Side-chain replacements in a minibinder against a LysR family regulator

The target is a LysR family transcriptional regulator from Bacillota, possibly a single domain of it: MEIRVLRYFIAVVQEGSISAAAKFLHLSQPTLSRQLRELEEELGVVLFDRGNRYITLTEKGAFFSSAST

The starting design is an 84-residue minibinder: SPRAAVLSPLAALYRILKDLIDDIREEDDVDPEDIDDVTTVYEYARRVLSELRREFPDDPELQRAIRRAARRIRRLFDDFMRDA

Backbone model:
């Protein structure tokens, strides 16, 4: 993973949303969202906050839903 | 499996933390921004761990798996801070 994309992820954590992080980074929201999707594809998961419970593990993982929460 | 689903965010965070640390170690110097970045990822992982511990109080196997993930993430962070 490129350190630049990892730092984009860190900005989302710090700012609390993709929209706020995009403003902080001086990127368009579609540009930041695309970079984060590429990171999630490399990791084989989709990460959501507790309000978005869909998680997909690919390559060496299992598909699952968070319906139990 | 339902347990794999609960643990996958922790595996992703471990991978992010490890790759960030490895990339930083390829640089000549670790600066305060690098320490702040690693700390941010670690603290986020601590929040996720805390939430997962609270969410599944009646699943001892899952609690043990969460504790194992927590130890691996903590060890990775502690090793970085020792060398930084």
């Amino acid at each position: 993973m490129e350190i630049r994309v990892l730092r984009y992820f860190i900005a989302v954590v710090q700012e609390g949303s993709i929209s706020a992080a995009a403003k902080f980074l001086h990127l368009s929201q579609p540009t930041l969202s695309r970079q984060l999707r590429e990171l999630e594809e490399e990791l084989g998961v989709v990460l959501f906050d507790r309000g978005n419970r869909y998680i997909t593990l690919t390559e060496k993982g299992a598909f699952f839903s968070s319906a139990s929460t | 499996s339902p347990r794999a689903a609960v643990l996958s965010p922790l595996a992703a965070l471990y991978r992010i933390l490890k790759d960030l640390i490895d990339d930083i170690r390829e640089e000549d110097d670790v600066d305060p921004e690098d320490i702040d970045d690693v700390t941010t990822v670690y603290e986020y992982a601590r929040r996720v761990l805390s939430e997962l511990r609270r969410e599944f109080p009646d699943d001892p196997e899952l609690q043990r798996a969460i504790r194992r993930a927590a130890r691996r993430i903590r060890r990775l962070f502690d090793d970085f801070m020792r060398d930084a």

The site is a mostly helical, hydrophobic patch with charged edges. On the binder's first helix, A12, I16 and L20 cover target I3, L6, F9, I10, L43 and V45. On its second, T40, V41 and Y44 meet target F9, I10, V13 and Q14. Salt bridges join binder D34 and D37 to target R7, and binder R15 to target E42. All structures and outcomes here are computed predictions, not measurements.

Trial 1 tests F56->M, which is predicted to neither help nor hurt binding. Neither side chain keeps a contact with the target from this binder loop, so trading a ring for a flexible thioether probably matters little. The starting design remains the running best.

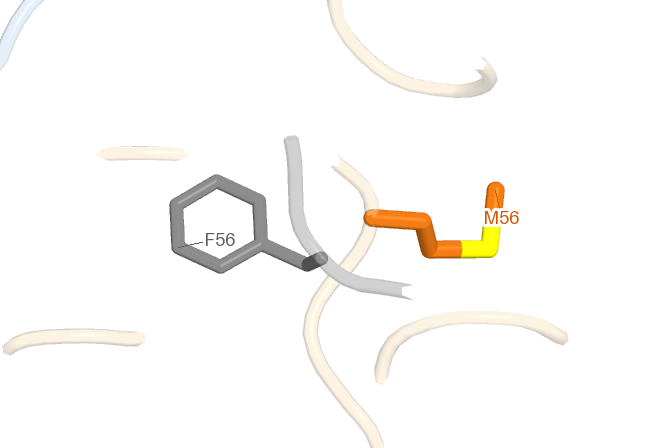
F56->M with the old binder laid onto the new pose; close-ups show old side chains in gray, new ones in orange and target residues in blue, though none is near enough here. Dashes in these pictures mark polar contacts in a single prediction; the description keeps to bonds found in a majority of the models.

Swap in L49->A for trial 2 and the model gives a stronger binder. Neither residue at this second-helix position has a lasting target contact, but elsewhere binder P9 gains contact with target L57, while binder R15 loses its salt bridge to target E42. The smaller side chain may let the helices settle differently. L49->A is carried forward.

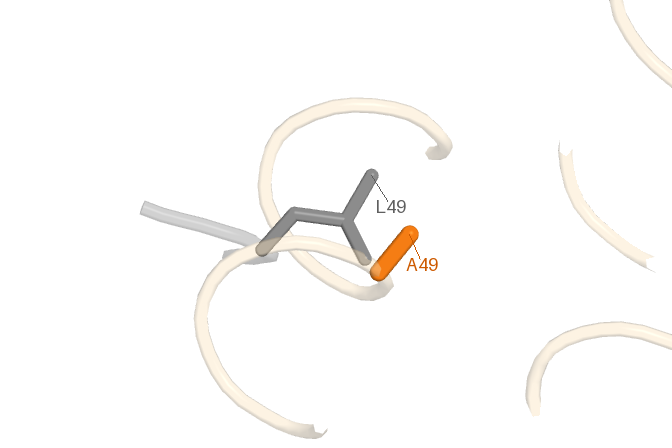
L49->A, with no target residue close enough to draw.

In trial 3, D23->E + T40->K is predicted to be very harmful to binding. Binder D23, on the first helix, rests against target I3, while T40 contacts target I10, V13 and Q14 and hydrogen bonds to that glutamine. The variant cannot be placed reliably on the target. A long, charged lysine may suit that largely nonpolar spot poorly, but the two replacements are not separated.

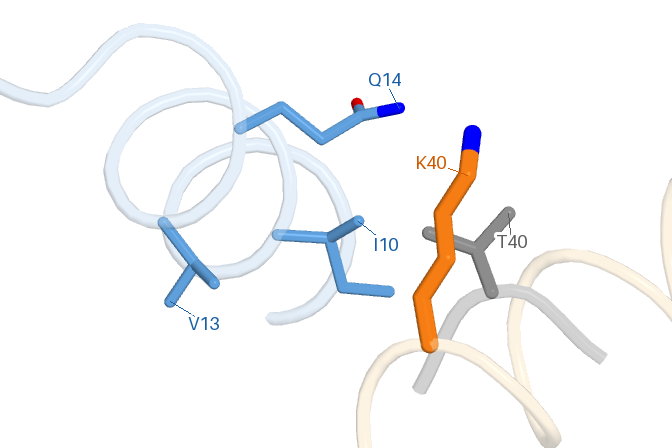
T40->K with target I10, V13 and Q14.

For trial 4's R15->M, we'd expect far weaker binding than the running best's. Binder R15 lies against target L43, and with methionine no dependable complex emerges. The salt bridge to target E42 is already absent, so its loss is not the explanation. Arginine's nonpolar stem and water-friendly tip may simply suit this edge better.

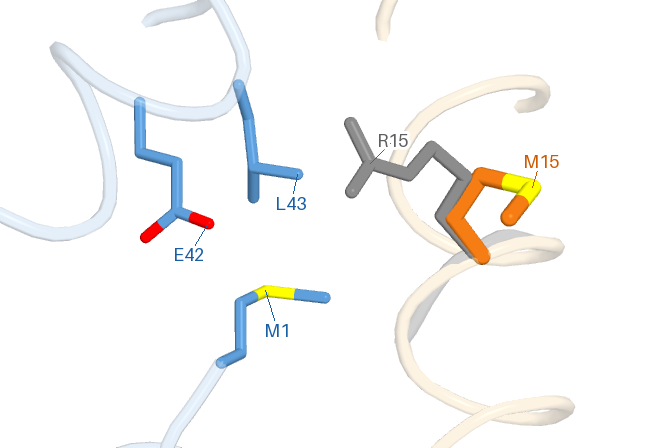
R15->M laid onto the earlier pose, with target M1, E42 and L43.

Trial 5 evaluates L13->F + Y44->F, which badly hurts predicted binding. Binder L13, on the first helix, touches target F9 and I55. Binder Y44 touches target F9, V13, Y54 and I55 and hydrogen bonds to the I55 backbone. The pair adds bulk and removes a hydroxyl in the same region, and either could account for the now uncertain pose.

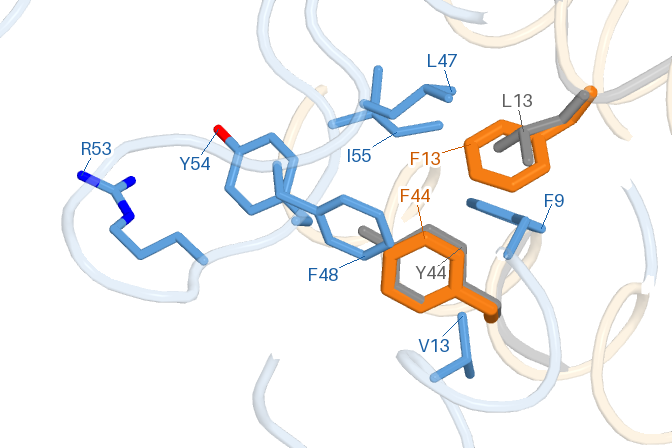
L13->F + Y44->F laid onto the earlier pose, with target F9, V13, L47, Y54 and I55.

Make Y44->F alone in trial 6 and the binder ends up far weaker in the model, again without a trustworthy placement. Removing the hydroxyl is therefore enough, and the effect of L13->F stays unknown. Phenylalanine cannot bond to the target I55 backbone, which is a tempting explanation, although the starting design docks without that bond.

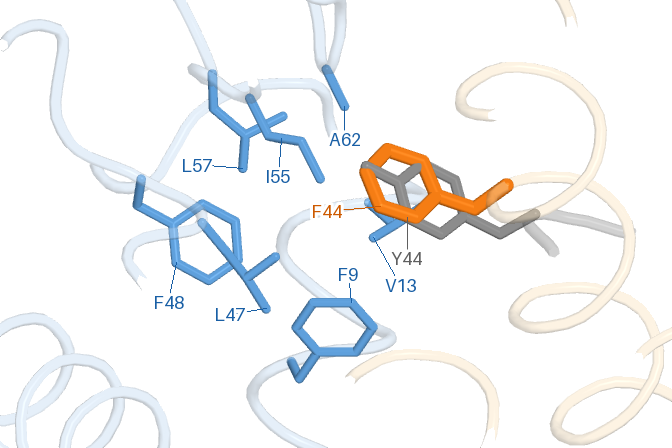
Y44->F with target F9, V13, L47, F48, I55, L57 and A62.

For predicted binding, E27->Q in trial 7 is inconsequential and is not kept. This binder loop residue only grazes target R7, charged or neutral. Binder Y44 also loses its bond to the target I55 backbone at no evident cost, so that bond alone seems not to explain the need for tyrosine.

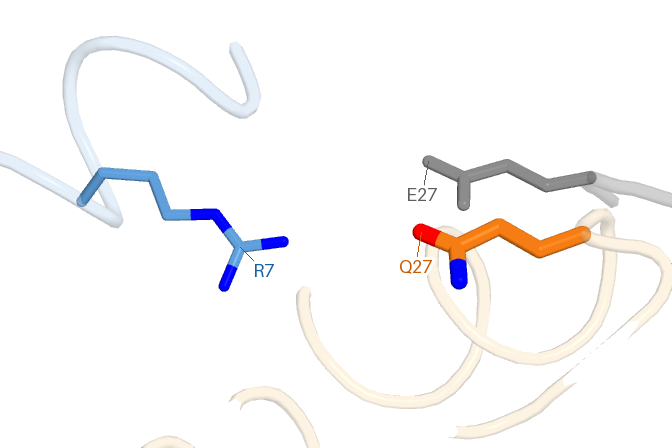
E27->Q with target R7.

With L13->M in trial 8, we'd expect binding on par with the running best's. Methionine keeps leucine's contact with target F9 but drops the one with target I55. A flexible hydrophobic residue of similar size apparently serves about as well, and leucine stays.

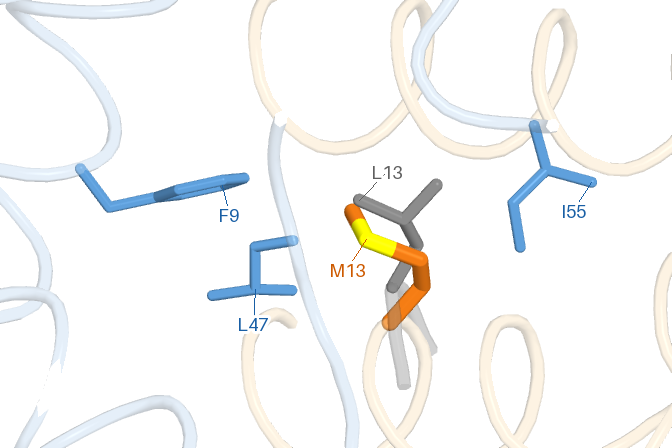
L13->M with target F9, L47 and I55.

Trial 9 tests E55->P, which sharply reduces computed binding. Binder E55, late in the second helix, forms a salt bridge with target R53, and the variant has no convincing docked position. Proline removes both the charge and a backbone amide hydrogen, so a lost bridge or a distorted helix could be responsible.

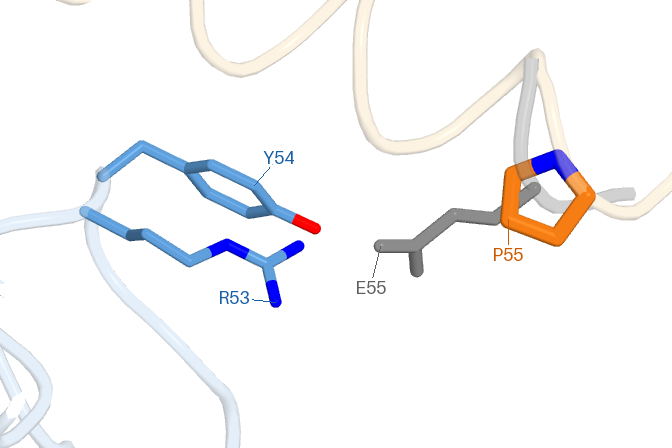
E55->P laid onto the earlier pose, with target R53 and Y54.

Put in A5->F + V48->L for trial 10 and the prediction is a much weaker binder. Binder A5, early in the first helix, just brushes target L57 and E59, while V48, in the second, has no persistent target contact. The variant's pose is unresolved. Phenylalanine might crowd the target loop, or leucine might disturb the binder's own packing.

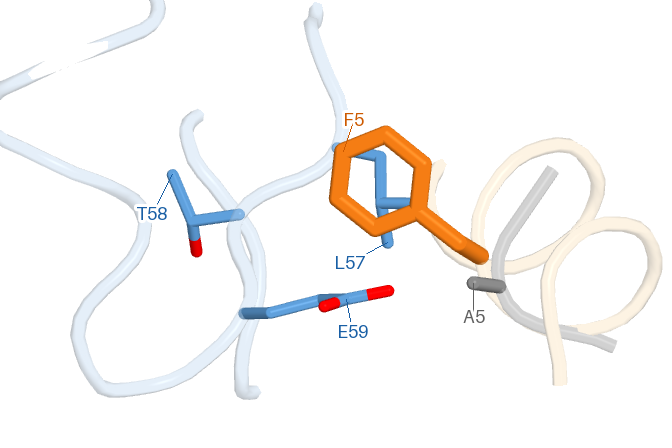
A5->F laid onto the earlier pose, with target L57, T58 and E59.

In trial 11, A5->E + E55->Y is severely harmful to modelled binding and leaves no reliable complex. It puts a negative charge near target E59 and removes the acid that pairs with target R53. Both are plausible costs, but neither is isolated.

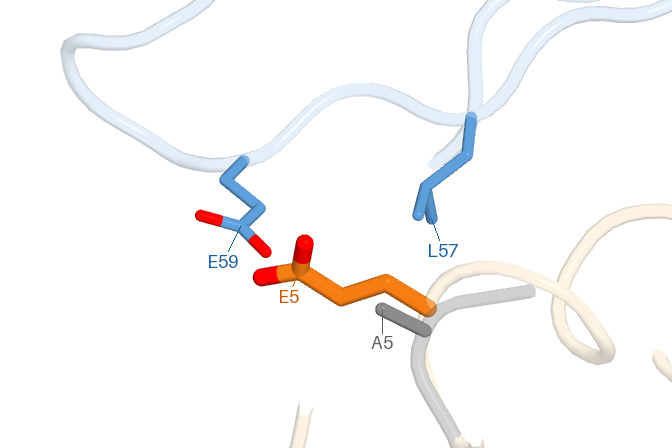
A5->E laid onto the earlier pose, with target L57 and E59.

For I16->F in trial 12, expected binding falls far below the running best's. Binder I16 nestles among target L6, F9 and L43 in the middle of the patch, and the variant cannot be docked with confidence. The space probably fits a branched aliphatic side chain but not a larger, rigid ring.

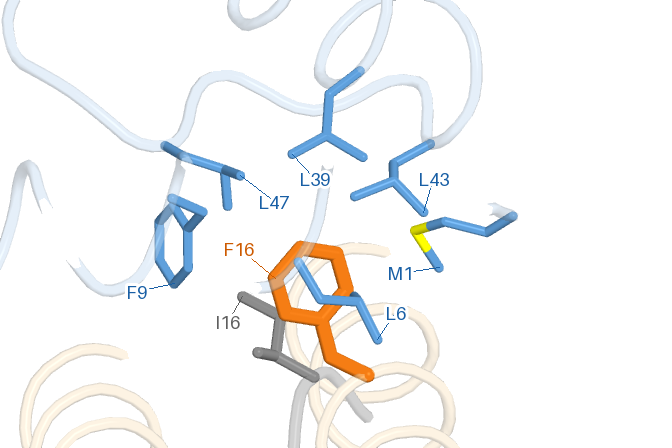
I16->F with target M1, L6, F9, L39, L43 and L47.

Trial 13 evaluates L20->F + V41->Y, which greatly hurts predicted binding. Binder L20 sits against target I3 and I10, and binder V41 against the same I10. With two aromatics there, the model finds no clear pose. Overfilling seems likely, though either replacement could be the cause.

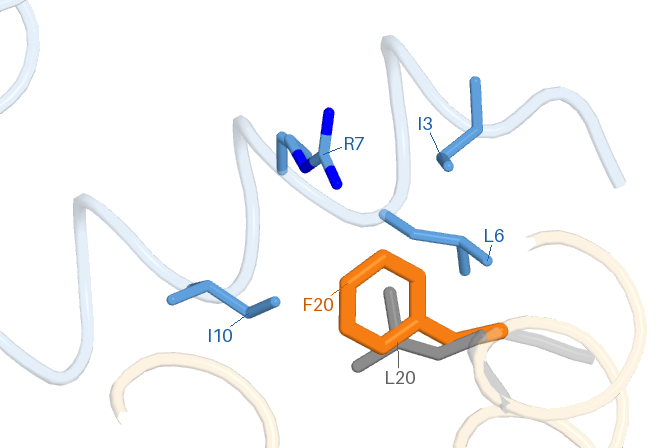
L20->F laid onto the earlier pose, with target I3, L6, R7 and I10.

Swap in D23->S + T40->L for trial 14 and the binder is predicted to be weaker. Serine still touches target I3, and leucine still touches target I10, V13 and Q14, but the hydrogen bond to Q14 disappears, as does binder Y44's bond to target I55. Threonine's small size and hydroxyl may both matter, although position 40 has only changed together with position 23.

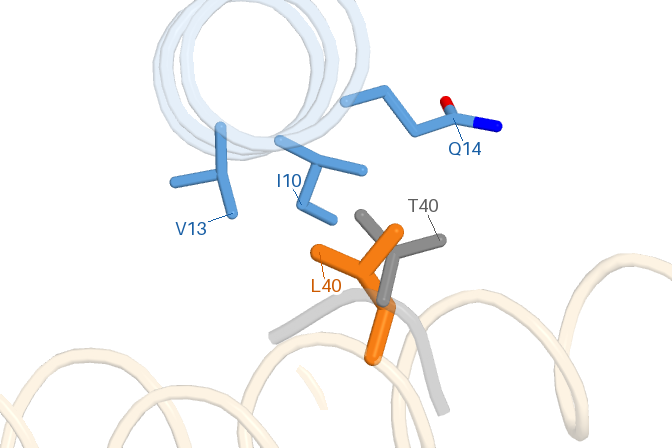
T40->L with target I10, V13 and Q14.

In trial 15, D23->Q + V30->I is beneficial for computed binding. Binder Q23 keeps the contact with target I3 and adds a hydrogen bond to the target M1 backbone. Binder D19 now bonds to that backbone too and contacts target L6. Binder loop position 30 makes no regular target contact before or after. The longer, neutral amide looks like the likelier contributor, but it is not tested alone. Both replacements are carried forward.

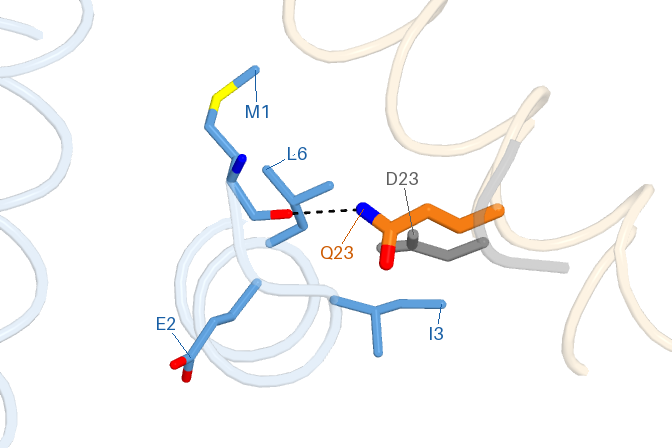
D23->Q with target M1, E2, I3 and L6.

For P9->Y in trial 16, we'd expect stronger binding than the running best's. Proline at this first-helix position touches target I55. Tyrosine keeps that contact, reaches target L47 and F63, and hydrogen bonds to the L47 backbone, while binder L13 loses contact with target F9. The ring probably fills hydrophobic space that proline leaves open, with the bond anchoring it. P9->Y is kept.

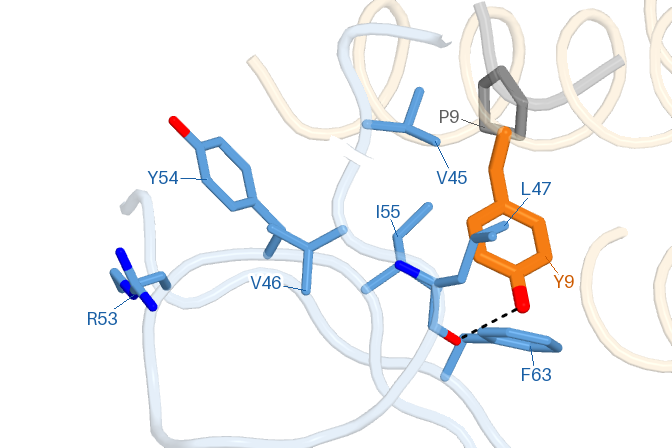
P9->Y with target V45, V46, L47, I55 and F63.

The overall best carries P9->Y + D23->Q + V30->I + L49->A, has a confidently modelled interface, and is predicted to bind far better than the start: SPRAAVLSYLAALYRILKDLIDQIREEDDIDPEDIDDVTTVYEYARRVASELRREFPDDPELQRAIRRAARRIRRLFDDFMRDA

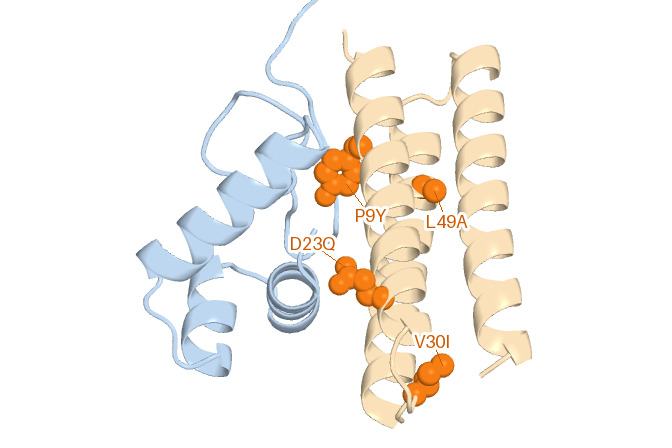
The final complex, with the target in pale blue, the binder in pale orange and side chains that differ from the start as orange spheres.

The predictions favor a compact aliphatic center, with binder A12, I16, L20 and V41 covering the target's hydrophobic patch. Beside it they favor two tyrosines, Y9 reaching target L47, I55 and F63, and Y44 lying on target F9 and V13. Binder position 13 accepts leucine or methionine, and away from the interface alanine is preferred to leucine at 49.

Around the rim, the favored design is polar. Binder D19 and Q23 hydrogen bond to the target's N-terminal backbone, D34 and D37 pair with target R7, T40 bonds to target Q14, and R15 lies against target L43. Binder R47 and E51 also bond to the backbone of target K60 and A62, respectively, though no trial probes them.

The predictions argue against phenylalanine at binder 16 or 44, methionine at 15 and proline at 55, each costly alone. With less certainty, since the evidence comes from pairs, they also disfavor replacing binder T40, placing aromatics at 20 and 41, and putting a bulky or acidic residue at 5.